Client: What chemical problem does this site pose for a nanobody?

Consultant: The target, a 2Fe-2S ferredoxin-type domain-containing protein from flatworms (Platyhelminthes), offers a surface made largely of loops, with hydrophobic side chains among acidic ones. A binder has to cover the oily patches without burying charges that lack partners. All structures and binding outcomes here come from computation, and none is measured.

Client: The target sequence is: MNRFFRVQLTFEWPDGGGRKTVQANVGDTLFDVVLNNNLDIDGFGACDGELACSTCHLILSDDVYNRLPNPPSEEELDLLDTAPLITDTSRLGCQVIVSEEMDGALIKIPEFVFDTRP

The starting nanobody is: QVQLVETGGGLVQAGGSLRLSCAASGRTISNYIMAWFRQAPGTEREFVALIFPGGYTLYADSVKGRFVISRDNDKNMAYLQMNSLKSEDTAIYYCGAVDIARARSVLDPDNYDYWGQGTQVTVSS

A model of the two together, with the target as the first chain:
């Protein structure tokens, strides 16, 4: 594995809950990054990354969102529409593959994660 | 199910070029990440290059500037153009595929659902 395929990502908790910068492997999903780094996000990943819930909801900056190599599918958009605190740059973490362009990205954690599975 | 068949391997002198093809059947690859990995004797499969449905590409440092991955969704094909070949490029080259919606850790060969049989590339000095 080539060591240069790693980037730094900064996760920001809501309401002054702080920030944490972690190393992420290019090719992993943001869902994997959260789990592999044991980030404390209540209720995160209820469907275990299977694109069946909105609990891996993360908020990206405009520039990162627009540079991502895989735009959201209709399936992802439908699930996001049911998430609380959705924004124009919201993604489901299991659908975002870490790319080199994400180095230094700030990723915001929404204040409330809601499981919308039937 | 997706079936993958690689072609285009062979013997080539250092500095030469080869073009590998990966023919897919069973399903369209339009939603798949397509990748090339290679394996030399006594080693594990090593990432070479990948290409997303939308055309984003990523290359191993050892091949950047020499290899070009491409895809043709209409023909259900992926390709690897290999230029300026070195003896170190000698390996069996494998085409792999994984649905982008299910993809994770895509530099790890264990996370590809479908593989071809491989095609041998031998670079002589």
């Amino acid at each position: 594995m080539n060591r240069f395929f790693r980037v730094q990502l900064t996760f920001e908790w809501p309401d002054g809950g702080g920030r944490k910068t972690v190393q992420a492997n290019v090719g992993d999903t943001l869902f994997d990054v959260v789990l592999n780094n044991n980030l404390d996000i209540d209720g995160f990943g209820a469907c275990d990354g299977e694109l069946a819930c909105s609990t891996c909801h993360l908020i990206l900056s405009d520039d990162v969102y627009n540079r991502l190599p895989n735009p959201p599918s209709e399936e992802e958009l439908d699930l996001l529409d049911t998430a609380p605190l959705i924004t124009d740059t919201s993604r489901l973490g299991c659908q975002v593959i870490v790319s080199e362009e994400m180095d230094g990205a700030l990723i915001k954690i929404p204040e409330f994660v809601f499981d919308t599975r039937p | 199910q997706v079936q993958l068949v690689e072609t285009g391997g062979g013997l080539v002198q250092a500095g030469g070029s080869l073009r590998l093809s990966c023919a897919a059947s069973g399903r369209t690859i339009s939603n798949y990440i397509m990748a090339w990995f290679r394996q030399a004797p006594g080693t594990e499969r090593e990432f070479v290059a990948l290409i997303f449905p939308g055309g984003y590409t990523l290359y191993a440092d050892s091949v950047k500037g020499r290899f070009v991955i491409s895809r043709d969704n209409d023909k259900n094909m992926a390709y690897l153009q290999m230029n300026s070949l070195k003896s170190e490029d000698t390996a069996i080259y494998y085409c792999g595929a994984v649905d982008i919606a299910r993809a994770r850790s895509v530099l790890d060969p264990d996370n590809y659902d479908y593989w071809g049989q491989g095609t041998q590339v031998t670079v002589s000095s």

Numbering runs sequentially along each chain, with no antibody scheme. Replaced residues are the binder's, and their contact partners are the target's.

The first trial is L107F in CDR3, where the leucine rests against F5. Does it tend to improve or spoil binding?

Consultant: It is predicted to spoil it badly, leaving no reliable pose. The larger ring may not fit these surroundings, but the contacts do not establish that.

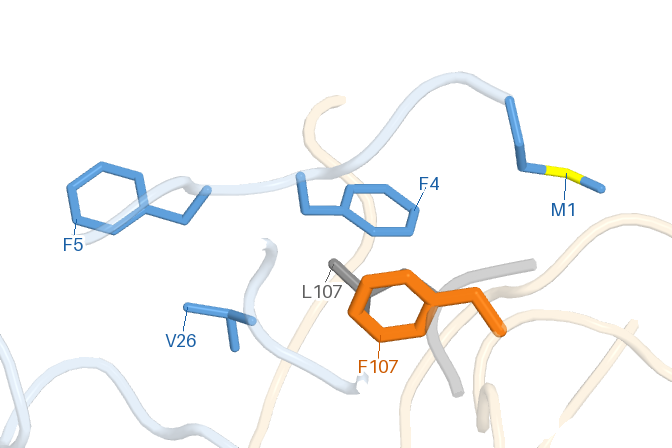
L107F near target M1, F4, F5 and V26, with the old side chain gray, the new one orange and target residues blue. Each close-up shows one of several predicted models, with close polar atoms joined by dashes; the text counts only contacts that most of the models share.

Client: A103 in CDR3 only grazes T29 and I97. What is your verdict on A103N: a help, a hindrance or neither?

Consultant: A large hindrance in the model, which cannot place the binder with confidence. Asparagine adds bulk and polarity where there may be little room.

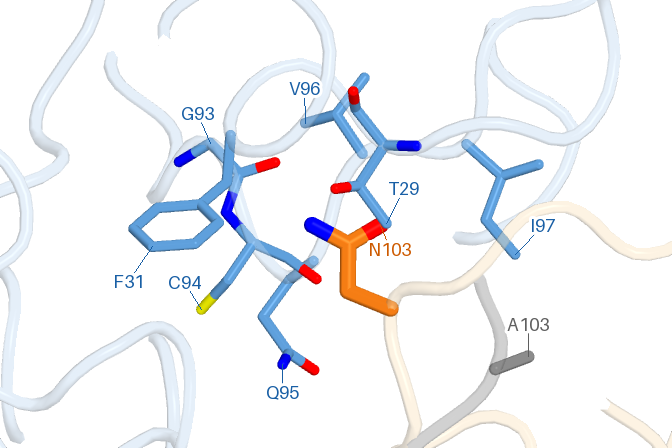
A103N laid onto the earlier design's pose, near target T29, F31, Q95 and I97.

Client: Take A103M with R104Y. Next to that alanine, R104 lies against D32 and forms a salt bridge with it. Improvement or regression?

Consultant: A large predicted regression, with no dependable complex. Tyrosine lacks the charge for a salt bridge and methionine may crowd position 103, so either could be responsible.

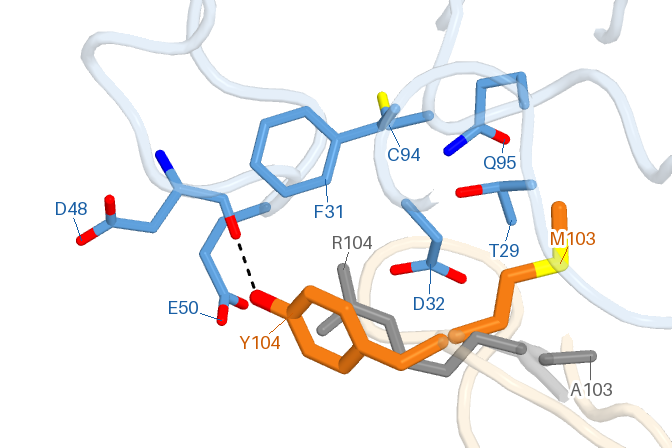
A103M and R104Y near target T29, F31, D32 and D48.

Client: In CDR2, L58 contacts F5 and E100. Does L58M improve or spoil binding?

Consultant: It is predicted to improve it, and becomes the current lead. M58 settles against V26 and S99 instead. Binder Y56 gains packing and a hydrogen bond with E101, and binder V106 reaches I97. The flexible, unbranched methionine probably lets the surfaces seat more closely.

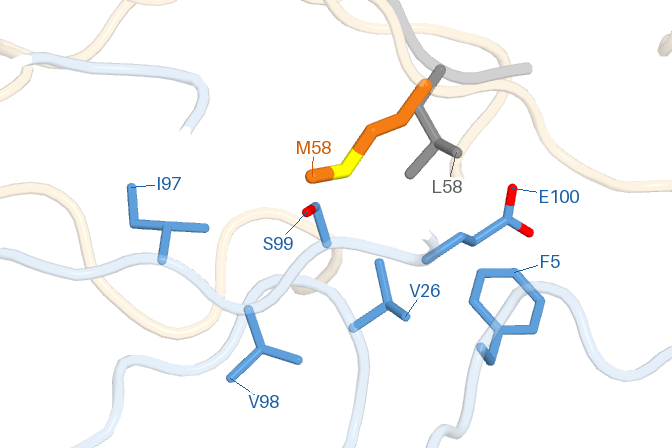
L58M near target F5, V26, S99 and E100.

Client: F52, also in CDR2, covers P69, N70 and I97. Is F52M a help or a hindrance?

Consultant: A predicted hindrance against the current lead. Methionine keeps P69 and I97 but loses N70. A broad, flat ring seems to cover this patch better than a slender chain.

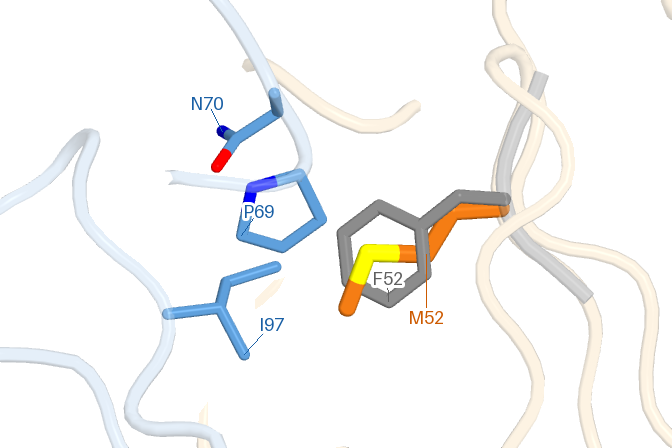
F52M near target P69, N70 and I97.

Client: Consider Y56A with R104A. Y56 in CDR2 touches P69, S99 and E101, hydrogen-bonding to the last, while R104 contacts F31 and pairs with D32. Improvement or regression?

Consultant: A steep computed regression, without a credible pose. Alanine can supply neither the hydrogen bond nor the salt bridge, though the trial cannot apportion the damage.

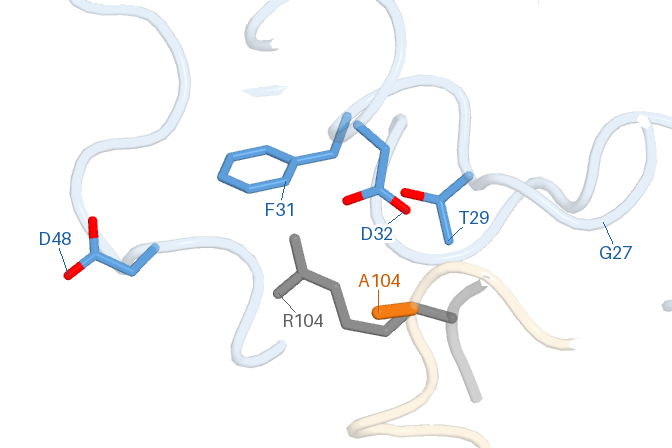
R104A near target F31, D32 and D48.

Client: In the current lead, A103 brushes T29, C94 and I97, and L107 sits against V26. What does A103S with L107N do to binding?

Consultant: It tends to spoil it, the model says, despite many new contacts. S103 hydrogen-bonds to N70 and, through backbone, to Q95, and lies against Q95 and I97. N107 meets F4 and G27 and hydrogen-bonds to D28 and the V26 backbone. The binder's framework also gains contacts with N2 and F4.

However, binder A101 loses its backbone hydrogen bond to Q95, and R104 loses both F31 and the D32 salt bridge. The new polar bonds, which must compete with water, apparently do not repay those losses.

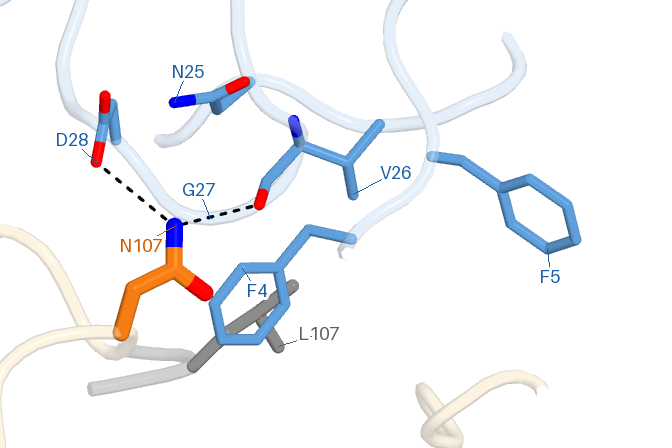
L107N near target F4, V26, G27 and D28.

Client: And your verdict on Y56F with L107T, at the tyrosine bonded to E101 and the leucine against V26?

Consultant: A severe predicted hindrance, with no trustworthy placement. Phenylalanine keeps the ring but lacks the hydroxyl that can bond to E101, while threonine offers less hydrophobic surface than leucine. Both are plausible causes.

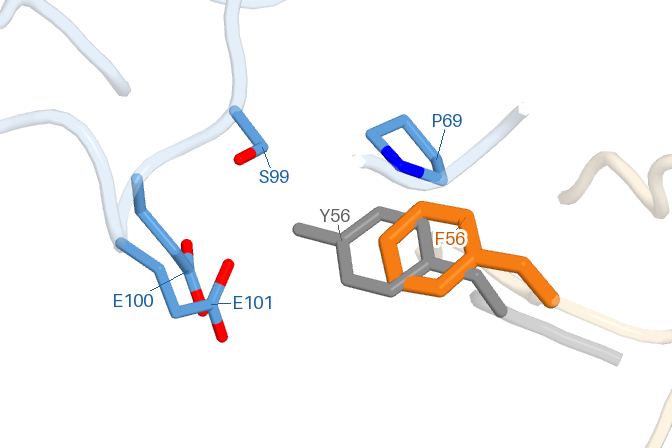
Y56F near target P69, S99 and E101.

Client: F52L comes with Y59P, both in CDR2. F52 spans P69, N70 and I97, while Y59 has no lasting contact. Improvement or regression?

Consultant: A modelled regression. L52 retains only P69, and P59 makes no lasting contact either. Binder L107 shifts from V26 to F4, and binder S105 loses its backbone hydrogen bond with G27. Reduced coverage at 52 would agree with F52M, but proline may also distort the backbone.

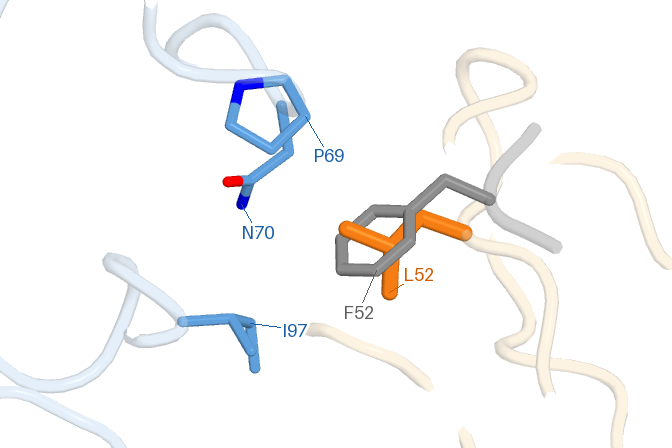
F52L near target P69, N70 and I97.

Client: Does Y56L with M58R improve or spoil binding? The tyrosine contacts P69, S99 and E101, and the methionine V26 and S99.

Consultant: It is expected to spoil it greatly, and no convincing pose emerges. Leucine cannot hydrogen-bond to E101, and arginine may bring a charge against hydrophobic V26. The target's overall acidity does not mean a positive charge suits every spot.

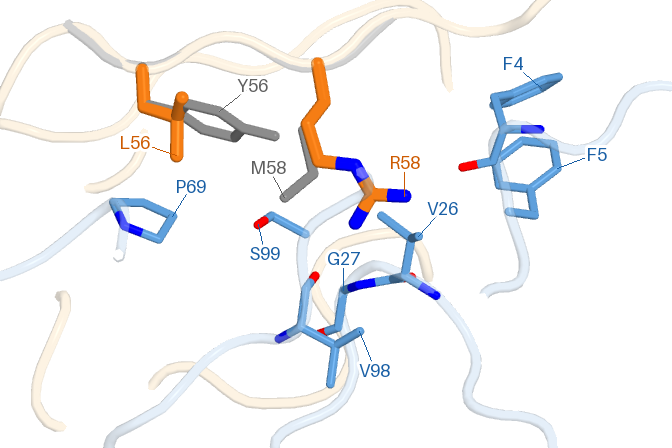
Y56L and M58R laid onto the earlier design's pose, near target V26, P69 and S99.

Client: Now Y56N with S105G. Y56 bonds to E101, and S105 in CDR3 hydrogen-bonds to D28 and, backbone to backbone, to G27. Help or hindrance?

Consultant: A major hindrance by prediction, leaving the pose uncertain. Asparagine is polar but probably too short to stand in for tyrosine. Glycine removes the serine hydroxyl and may loosen the loop. Their effects cannot be separated.

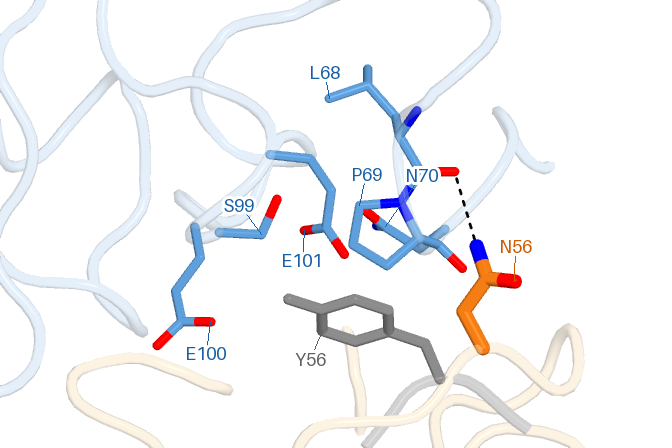
Y56N near target P69, S99 and E101.

Client: N31T is paired with L107F. N31 in CDR1 has no persistent contact, and L107 touches V26. Improvement or regression?

Consultant: A predicted improvement, and both replacements pass into the current lead. F107 keeps V26 and adds F4, while T31 stays without persistent contact. Binder R104 lets go of F31, and binder V106 of I97.

Aromatic packing against F4 is an attractive explanation, yet L107F alone fares badly in the starting design. Here both M58 and T31 accompany it, so its value seems to depend on context, and the contacts do not show which companion matters.

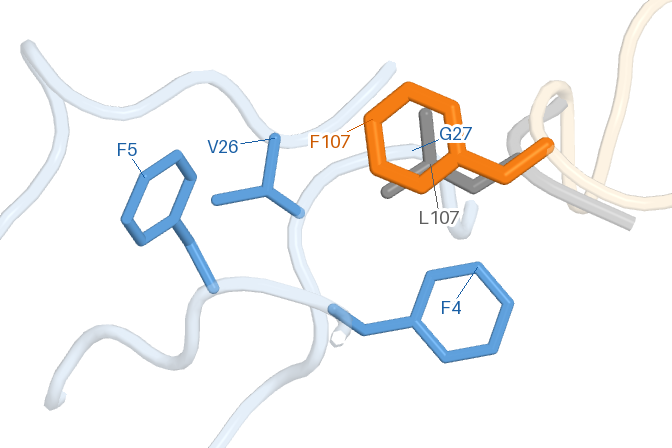
L107F near target F4, F5, V26 and G27.

Client: In CDR3, A101 makes a backbone hydrogen bond to Q95, and N111 has no steady partner. Does A101K with N111K improve or spoil binding?

Consultant: It tends to improve it in the model, so the current lead takes both. K101 preserves the Q95 bond and extends along L51, S73 and E75, and the binder's framework residue F47 gains packing with N2. K111 still has no steady partner. Added packing and more positive charge facing an acidic target could both contribute, although neither lysine shows a salt bridge and neither is tested alone.

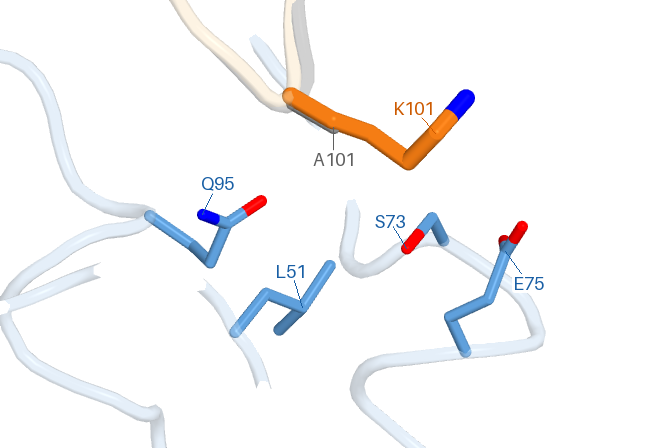
A101K near target L51, S73, E75 and Q95.

Client: Your verdict on F52I with Y56S? These two rings share P69, with F52 also on N70 and I97, and Y56 on S99 and E101.

Consultant: A large computed hindrance, with no well-defined complex. Losing both rings probably strips away much of CDR2's contact surface, and serine's hydroxyl has far less reach than tyrosine's.

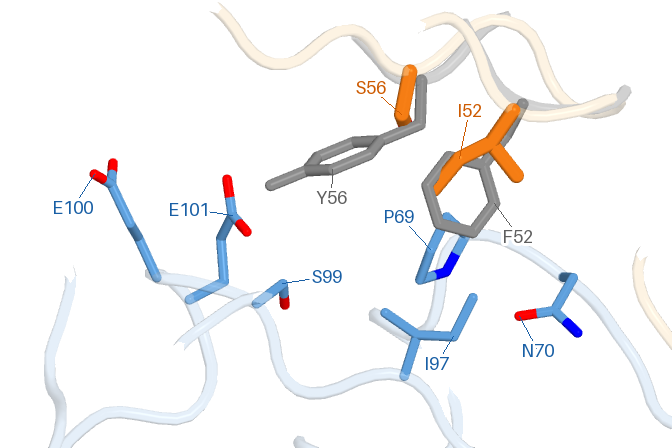
F52I and Y56S near target P69, N70, I97, S99 and E101.

Client: G54 in CDR2 makes no regular contact. Is G54L an improvement or a regression?

Consultant: Neither; it is predicted to perform about on par, and the current lead stays. L54 picks up P71, while binder F47 loses its packing with N2. The contacts may offset each other, or both may matter little.

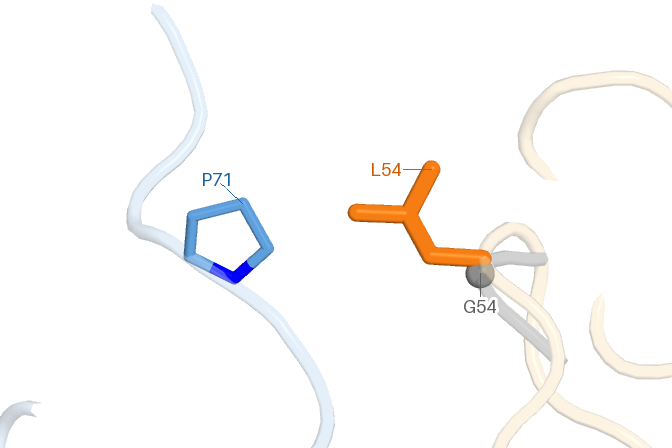
G54L near target P71.

Client: Which design comes out best overall?

Consultant: The one carrying N31T, L58M, A101K, L107F and N111K. It has a confidently modelled interface and is predicted to bind far better than the start.

Its sequence is: QVQLVETGGGLVQAGGSLRLSCAASGRTISTYIMAWFRQAPGTEREFVALIFPGGYTMYADSVKGRFVISRDNDKNMAYLQMNSLKSEDTAIYYCGAVDIKRARSVFDPDKYDYWGQGTQVTVSS

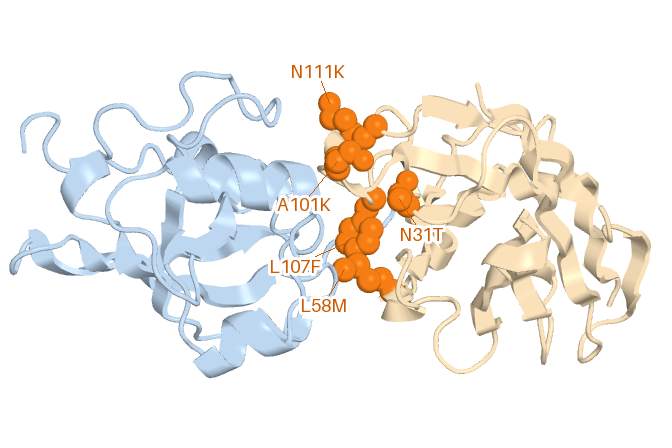
The whole final complex, with the target pale blue, the binder pale orange and side chains that differ from the start as orange spheres.

Client: So what does this target want from a binder?

Consultant: In CDR2, the predictions favor an aromatic ring at 52 over the target's P69, N70 and I97, a tyrosine at 56 bonding to E101, and a flexible hydrophobic methionine at 58 against V26 and S99. Every replacement of Y56 scores far worse, though always alongside another change.

In CDR3, they favor keeping position 103 as small as alanine, arginine at 104 paired with the target's D32, serine at 105 bonded to D28, and backbone hydrogen bonds from 105 and 106 to G27 and from 101 to Q95. The best design also has lysine at 101 along L51, S73 and E75, and phenylalanine at 107 against F4 and V26, each favored only in combination.

The predictions argue against giving up the CDR2 rings, crowding position 103, or trading established bonds for new polar contacts. They also caution against assuming that a replacement behaves the same way in every background.